An acidic surface with greasy patches poses a double problem: a binder must cover the nonpolar side chains without stranding the neighboring carboxylates away from water. Such is this largely helical site on an Fe-S metabolism associated domain-containing protein from Spirochaetaceae. The binder is a nanobody, numbered sequentially rather than by an antibody scheme. All structures and shifts in binding here come from computation, not experiment.

Target: MDTNMTKDLAAMHGYFDEITEELLMLREIDNLEMYRLLTDLGKELKELSPEECTEENYVYGCISNVYIVDEYDQGRIFYRGNSDAHVVRGYLAILLNALSGLTPEDVITGTKEAVEAFARKTDLKASLTPNRANAFGNIYKLMVEKAARRLAGGGGNPGSV

Starting nanobody: QVQLQESGGGSVQAGGSLTLSCAASGYTSGFSFMGWFRQAPGKENEGVAAIRARNDRTTYADSVKGRFTISRDNAKDTVYLRMNSLKPEDTAIYYCASIRRHESTGRRSTYWGQGTQVTVSS

Predicted complex (target, then binder):
Amino acid sequence: MDTNMTKDLAAMHGYFDEITEELLMLREIDNLEMYRLLTDLGKELKELSPEECTEENYVYGCISNVYIVDEYDQGRIFYRGNSDAHVVRGYLAILLNALSGLTPEDVITGTKEAVEAFARKTDLKASLTPNRANAFGNIYKLMVEKAARRLAGGGGNPGSV
Amino acid sequence: QVQLQESGGGSVQAGGSLTLSCAASGYTSGFSFMGWFRQAPGKENEGVAAIRARNDRTTYADSVKGRFTISRDNAKDTVYLRMNSLKPEDTAIYYCASIRRHESTGRRSTYWGQGTQVTVSS
């Protein structure tokens, strides 16, 4: 999940399209294989250090332990994260890949409809327990919150205005 | 413009065998997914078998496990569905599908063939 690549919203849409189509096609053959794709994606997540597993990085409102960290480099935000729940790790991996490399502005203003469409197209709410559905939404909320903090802190206008 | 062309359909008696082929043309980009779906009269589409480019993992619907085998020939950009021990309930139009990436944008799209009829008589 370690990506240094900058990204625009078109590339984010391309990633969501890829994953959505694969999940839907697998579901039509064998629903278990859809979950295997999710667990395969989750296996790519790297462990966080103990210093990264802070209250600030913790996703509240879930039974699963989920942590998200962000890095800000040259105007772009990059996410890492992990969880102790296999299915949640898969959805986490998808969100981390989709949103990493965007500007904080793009995360805040340009991702909500794509994330909601992904959840709707893959029928996550009907396929997940309420706790897992809450995890997906709360993961996204924390990612947006982290982007907002980078924009506010990194969005000062040194040398402009 | 990716085009998928199915072939190998036909009529066969129960217990017989057929092999379907799906040849892709048009794009130079490889696939991430190729698979077979079918629609019987009065029924919804169902997935039959697929192969993913990642690790060549194959997936089969429960109704065909042990009877059908999907394989691929990368040099020909073709997948095959070998269907053994055919049953009347296997009668359907069989469609090939492939997920392909546009090289310039990275966007993936699903492409479908026009279908080939398989009819299994009792």
């Amino acid at each position: 999940m370690d990506t240094n690549m900058t990204k625009d919203l078109a590339a984010m849409h391309g990633y969501f399209d890829e994953i959505t189509e694969e999940l839907l096609m697998l579901r039509e053959i064998d629903n278990l294989e859809m979950y295997r794709l999710l667990t395969d994606l989750g296996k790519e997540l790297k462990e966080l250090s103990p210093e990264e597993c802070t209250e600030e990085n913790y996703v509240y409102g879930c039974i699963s332990n989920v942590y998200i960290v962000d890095e800000y480099d040259q105007g772009r935000i990059f996410y890492r994260g992990n969880s102790d729940a296999h299915v949640v790790r898969g959805y986490l991996a998808i969100l981390l890949n989709a949103l990493s490399g965007l500007t904080p502005e793009d995360v805040i203003t340009g991702t909500k409809e794509a994330v909601e469409a992904f959840a709707r197209k893959t029928d996550l709410k009907a396929s997940l327990t309420p706790n897992r559905a809450n995890a997906f939404g709360n993961i996204y909320k924390l990612m947006v919150e982290k982007a907002a903090r980078r924009l506010a802190g990194g969005g000062g206008n040194p040398g402009s205005v | 413009q990716v085009q998928l062309q199915e072939s190998g359909g036909g009529s066969v008696q129960a217990g017989g065998s057929l092999t379907l082929s799906c040849a892709a043309s048009g794009y130079t980009s490889g696939f991430s997914f190729m698979g077979w779906f079918r629609q019987a009269p009065g029924k919804e589409n169902e997935g039959v078998a697929a192969i993913r480019a990642r690790n060549d993992r194959t997936t089969y619907a429960d109704s065909v496990k042990g009877r059908f085998t999907i394989s691929r020939d990368n040099a020909k950009d073709t997948v095959y569905l070998r269907m053994n021990s055919l049953k009347p309930e296997d009668t359907a139009i069989y469609y090939c599908a492939s997920i392909r990436r546009h090289e310039s944008t990275g966007r993936r799209s699903t492409y479908w063939g026009q279908g080939t009829q398989v009819t299994v008589s009792s």

Each step makes changes to the current lead, initially the starting nanobody.

The first step is p.Thr59Arg + p.Ala97Tyr. Thr59 in CDR2 rests on target Ile29 and Glu33, while Ala97 in CDR3 grazes target Met25. Introduced into the binder, the pair gives a predicted affinity that is compromised. No reliable pose emerges; either larger side chain may crowd the interface.

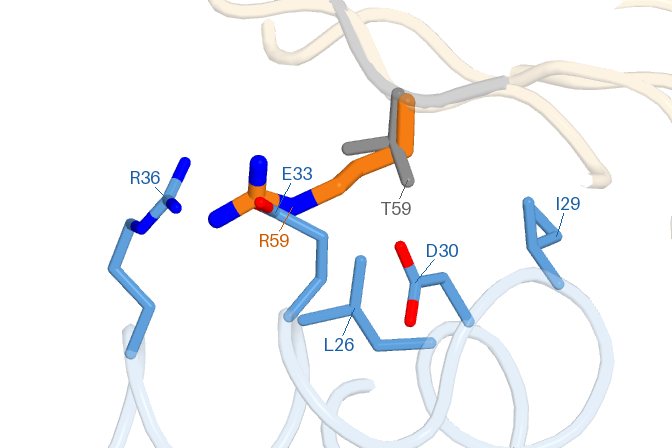
The p.Thr59Arg change, laid onto the earlier pose near target Ile29 and Glu33, with the old side chain gray, the new orange and target residues blue. In every panel, a dashed line is a polar contact in that particular model; some don't hold up in repeat predictions, and the text doesn't count them.

In p.Ser32Asn + p.Phe33Val, CDR1 exchanges a serine hydrogen-bonded to target Glu22 and a ring lying against target Met25 and Leu26. Relative to the current lead, this makes a poorer predicted binder. Its placement is uncertain. Valine may cover the nonpolar patch less well, although asparagine could also be responsible.

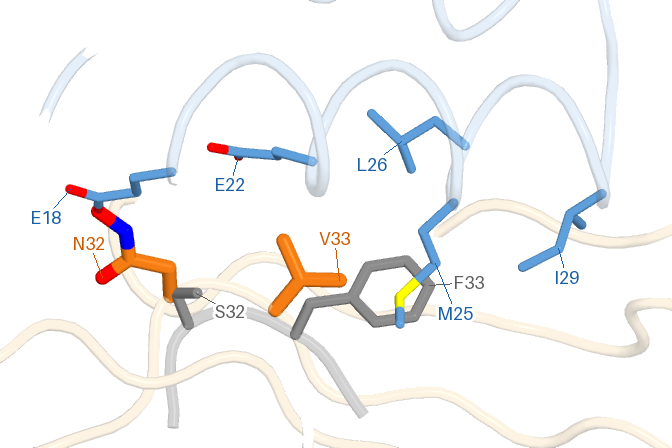
The p.Ser32Asn + p.Phe33Val changes near target Glu22, Met25 and Leu26.

The pair p.Phe33His + p.Arg57Asn replaces the same ring and a CDR2 arginine pressed against the like-charged target Arg36. With it in place, the binder is expected to underperform the current lead. The model settles on no pose. Any relief of repulsion may be outweighed by lost packing or by a polar ring on a greasy patch.

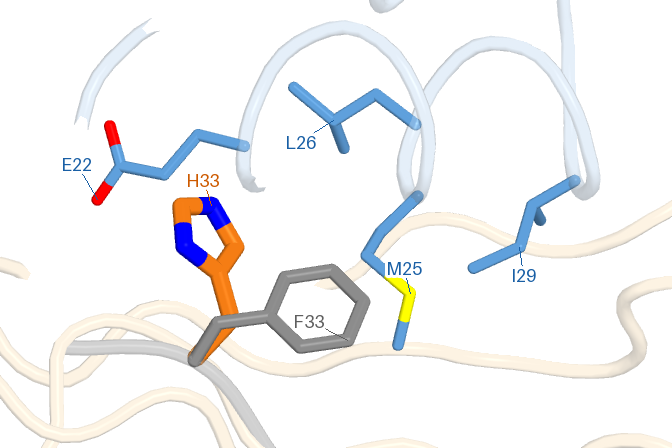
The p.Phe33His change, laid onto the earlier pose near target Met25 and Leu26.

The p.Ile99Val variant shortens a CDR3 side chain that lies against target Glu21, Glu22 and Met25. Built from the current lead, it is computed to be the weaker binder. It has no dependable pose, and in this setting the missing carbon may matter for packing.

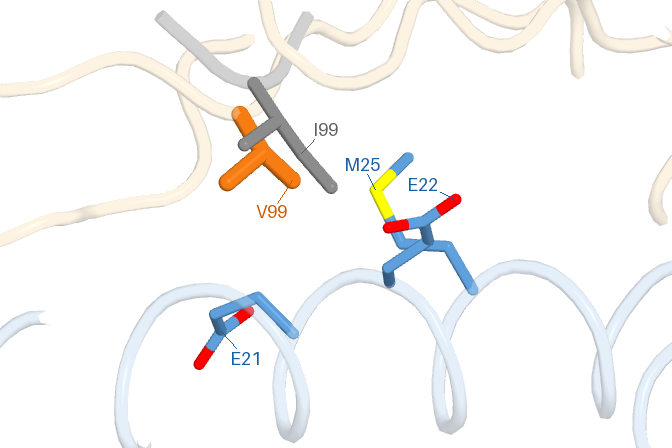
The p.Ile99Val change near target Glu21, Glu22 and Met25.

With p.Ile99Tyr, the same isoleucine gives way to an aromatic ring. Predicted engagement of the target wanes. The geometry is again unresolved, but the ring may be too bulky for this space.

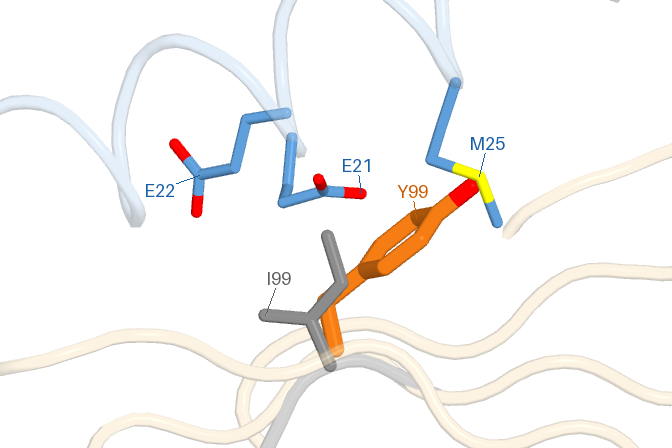
The p.Ile99Tyr change, laid onto the earlier pose near target Glu21, Glu22 and Met25.

The change p.Thr105Gly removes a CDR3 side chain that has no steady hold on the target. It gives a predicted affinity that is greatly improved, and the variant becomes the current lead. Gly105 makes no steady contact either. Elsewhere, binder Ser32 gains a hydrogen bond to target Glu18, Phe33 reaches target Glu22 and Ala97 settles on target Met25, while binder Arg108 stops packing on Glu18. Glycine's backbone freedom may let the loop seat better.

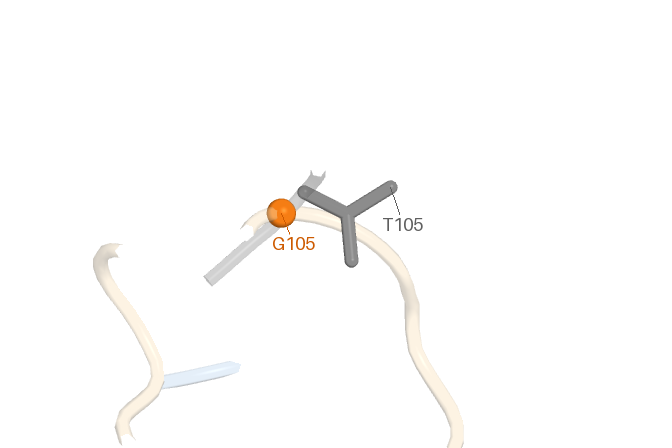
The p.Thr105Gly change, with no target residue near enough to draw.

Next comes p.Thr59Asp + p.Ala97Ser + p.Ile99Val. Thr59 now touches target Leu26, Ile29 and Glu33, Ala97 touches Met25, and Ile99 spans Glu18, Glu21, Glu22 and Met25. Relative to the current lead, the result is a far poorer predicted binder. No credible pose is found. Aspartate beside target Glu33 is a plausible liability, though all three changes reduce nonpolar surface.

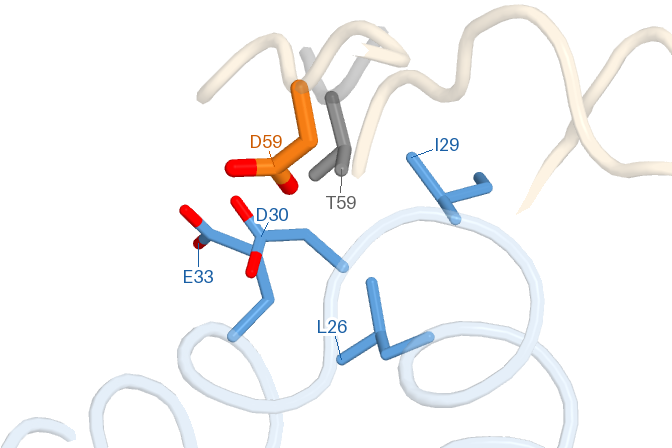
The p.Thr59Asp change near target Ile29, Asp30 and Glu33.

The step p.Ile99Tyr + p.Ser109Arg alters that isoleucine and a CDR3 serine resting on target Asp17. With both in place, the binder is predicted to underperform the current lead badly. It cannot be placed with confidence. Arginine complements the local charge, but both newcomers may be too large.

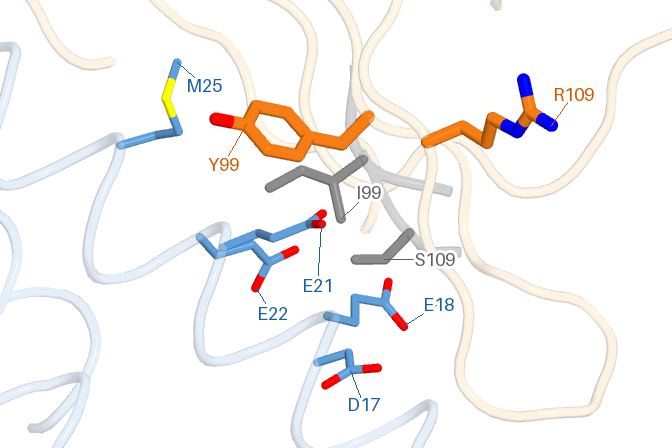
The p.Ile99Tyr + p.Ser109Arg changes near target Asp17, Glu18, Glu21 and Glu22.

In p.Ala50Trp + p.Thr59Met + p.Arg101Tyr, the outgoing Ala50 of CDR2 grazes target Ile29, Thr59 packs beside it, and Arg101 of CDR3 brushes target Glu18. Toward the target, this variant is computed to be much the weaker binder. Its pose is undetermined; crowding around Ile29 or the lost positive charge could contribute.

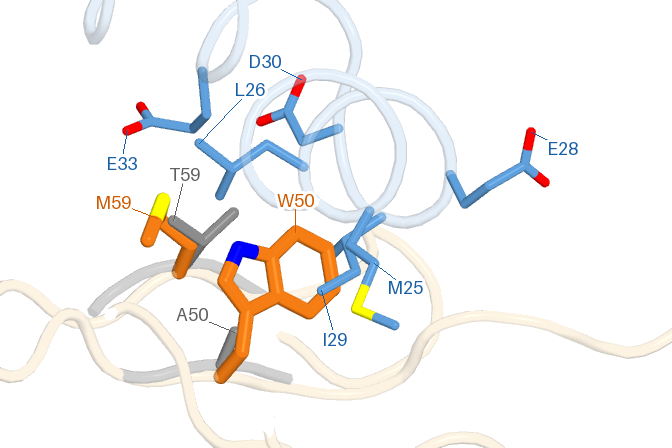
The p.Ala50Trp + p.Thr59Met changes, laid onto the earlier pose near target Leu26, Ile29 and Glu33.

The set p.Phe33Tyr + p.Ala50Leu + p.Gly106Ala modifies the ring on target Glu22, Met25 and Leu26, the alanine by target Ile29, and a CDR3 glycine without steady contacts. Modelled engagement falls sharply. No trustworthy pose distinguishes among a poorly accommodated hydroxyl, excess bulk and a stiffer loop.

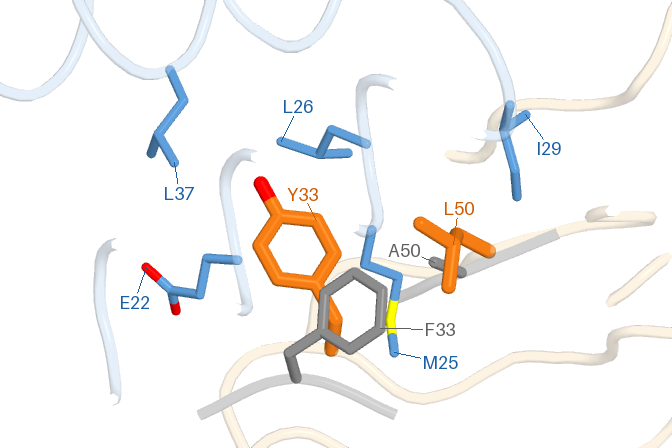
The p.Phe33Tyr + p.Ala50Leu changes near target Met25, Leu26 and Ile29.

The step p.Ile99Val + p.Glu103Pro + p.Thr110Leu stays within CDR3. Ile99 lies on target Met25 and three glutamates, Glu103 sits near the like-charged target Glu18, and Thr110 touches Met25. Together the changes give a predicted affinity that is improved, and all enter the current lead. Val99 keeps only target Glu18 and Glu21, Pro103 has no steady contact, and Leu110 covers target Glu21 and Met25. Binder Phe33, Arg52 and Arg101 gain packing on target Ile29, Leu26 and Glu18, respectively, while binder Lys65 loses its salt bridge to target Asp30, and Thr59 and Ala97 shed some packing. Valine was unfavorable alone in the starting design, so relieved repulsion or leucine's extra reach may compensate for it here.

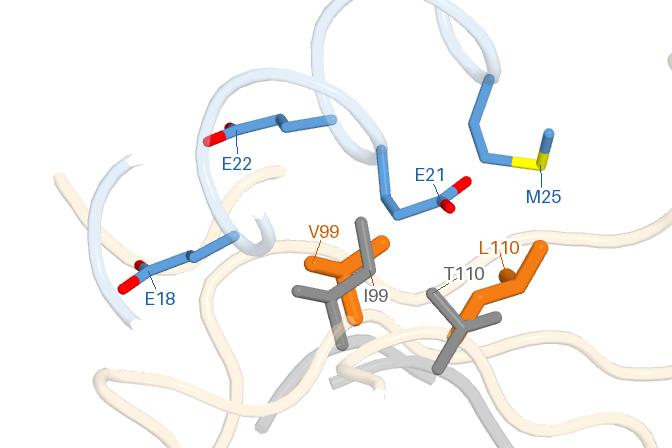
The p.Ile99Val + p.Thr110Leu changes near target Glu18, Glu21 and Met25.

In p.His102Asn + p.Ser104Arg, also in CDR3, the histidine makes a backbone hydrogen bond to target Glu18 and the serine skims target Ala10. Relative to the current lead, the pair makes a better predicted binder and is carried forward. Asn102 keeps the bond and adds packing on target Gly14, while Arg104 only skims target Ala10 and Ala11. A closer fit to the helix or added positive charge may help.

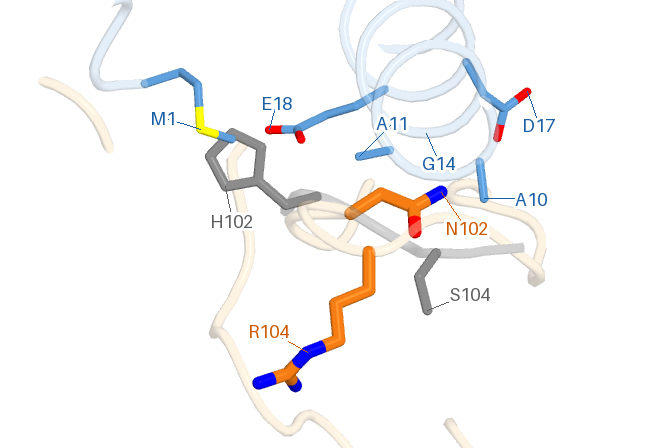
The p.His102Asn + p.Ser104Arg changes near target Ala10, Ala11, Gly14 and Glu18.

The pair p.Gly106Leu + p.Ser109Gln replaces a glycine grazing target Ala10 and a serine that now packs against and hydrogen-bonds to target Asp17 and the backbone of Glu18. With it in place, the binder is expected to fall far short of the current lead. Leu106 finds no steady contact, and Gln109 lies on target Asp17 and Glu21 without those bonds. Binder Ser32 and Trp112 gain packing on target Glu18 and Met25, apparently too little to offset the lost bonds or reduced loop freedom.

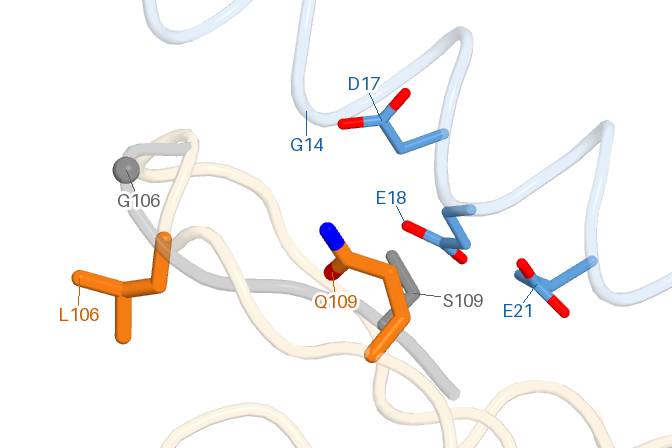
The p.Gly106Leu + p.Ser109Gln changes near target Gly14, Asp17, Glu18 and Glu21.

The p.Ala50Leu + p.Arg54Lys variant alters two light CDR2 contacts: Ala50 with target Ile29, and Arg54 with target Ile19, Glu22, Leu37, Leu41 and Glu44. It is predicted to be by far the weaker binder, and no secure pose results. Since lysine preserves the charge, bulk at position 50 is the likelier, though unisolated, cause.

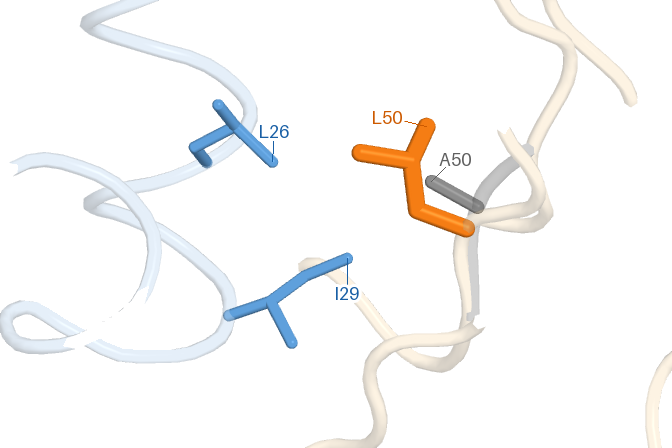
The p.Ala50Leu change near target Leu26 and Ile29.

The set p.Phe33Leu + p.Arg54Ser + p.Gly105Glu replaces the ring spanning target Glu22, Met25, Leu26 and Ile29, that same arginine, and a glycine now skimming target Ala10, Ala11 and Gly14. Predicted engagement wanes. Leu33 misses Ile29, and neither Ser54 nor Glu105 holds a steady contact. Binder Ser32 gains a hydrogen bond to target Glu22 and Phe37 shifts from target Ile29 to Glu28, while Arg52 and Asn102 lose packing. Thinner nonpolar coverage and a more negative binder may both count.

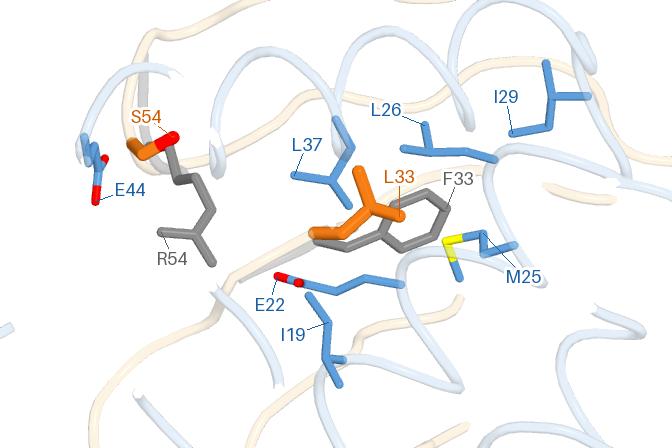
The p.Phe33Leu + p.Arg54Ser changes near target Glu22, Met25, Leu26, Ile29 and Glu44.

The best design overall carries p.Ile99Val + p.His102Asn + p.Glu103Pro + p.Ser104Arg + p.Thr105Gly + p.Thr110Leu, all in CDR3. It is predicted to bind far better than the start, with a confidently modelled interface.

Final nanobody: QVQLQESGGGSVQAGGSLTLSCAASGYTSGFSFMGWFRQAPGKENEGVAAIRARNDRTTYADSVKGRFTISRDNAKDTVYLRMNSLKPEDTAIYYCASVRRNPRGGRRSLYWGQGTQVTVSS

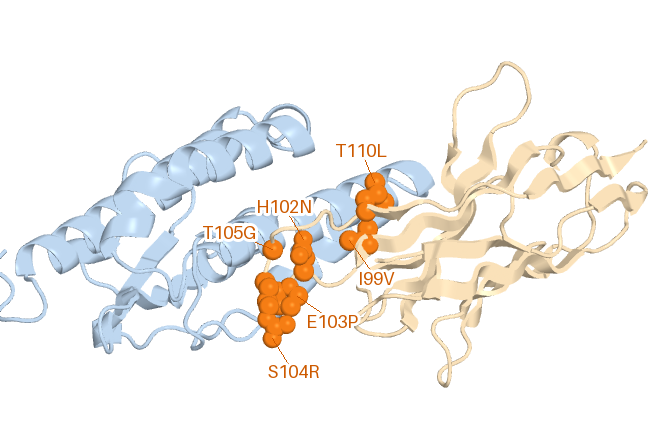
The final complex, with the target pale blue, the binder pale orange and the side chains that differ from the start as orange spheres.

The predictions favor nonpolar cover for target Met25, Leu26 and Ile29, supplied by binder Phe33, framework Phe37 and Leu110, with compact Ala50 and Thr59 alongside. Polar anchors surround this core: binder Ser32 and the Asn102 backbone bond to target Glu18, small Ser109 to Asp17 and Glu18, and the Gly47 backbone to Glu28. Binder Arg52 and Arg57 form salt bridges with target Asp40 and Glu33. Position 99 appears to suit a branched aliphatic residue, its best size depending on context, and glycine at 105 is the one benefit shown in isolation.

The predictions disfavor tyrosine at binder position 99 and, on the evidence of combined changes only, replacing Phe33 or Thr59, enlarging positions 50, 106 or 109, and adding negative charge near this acidic face.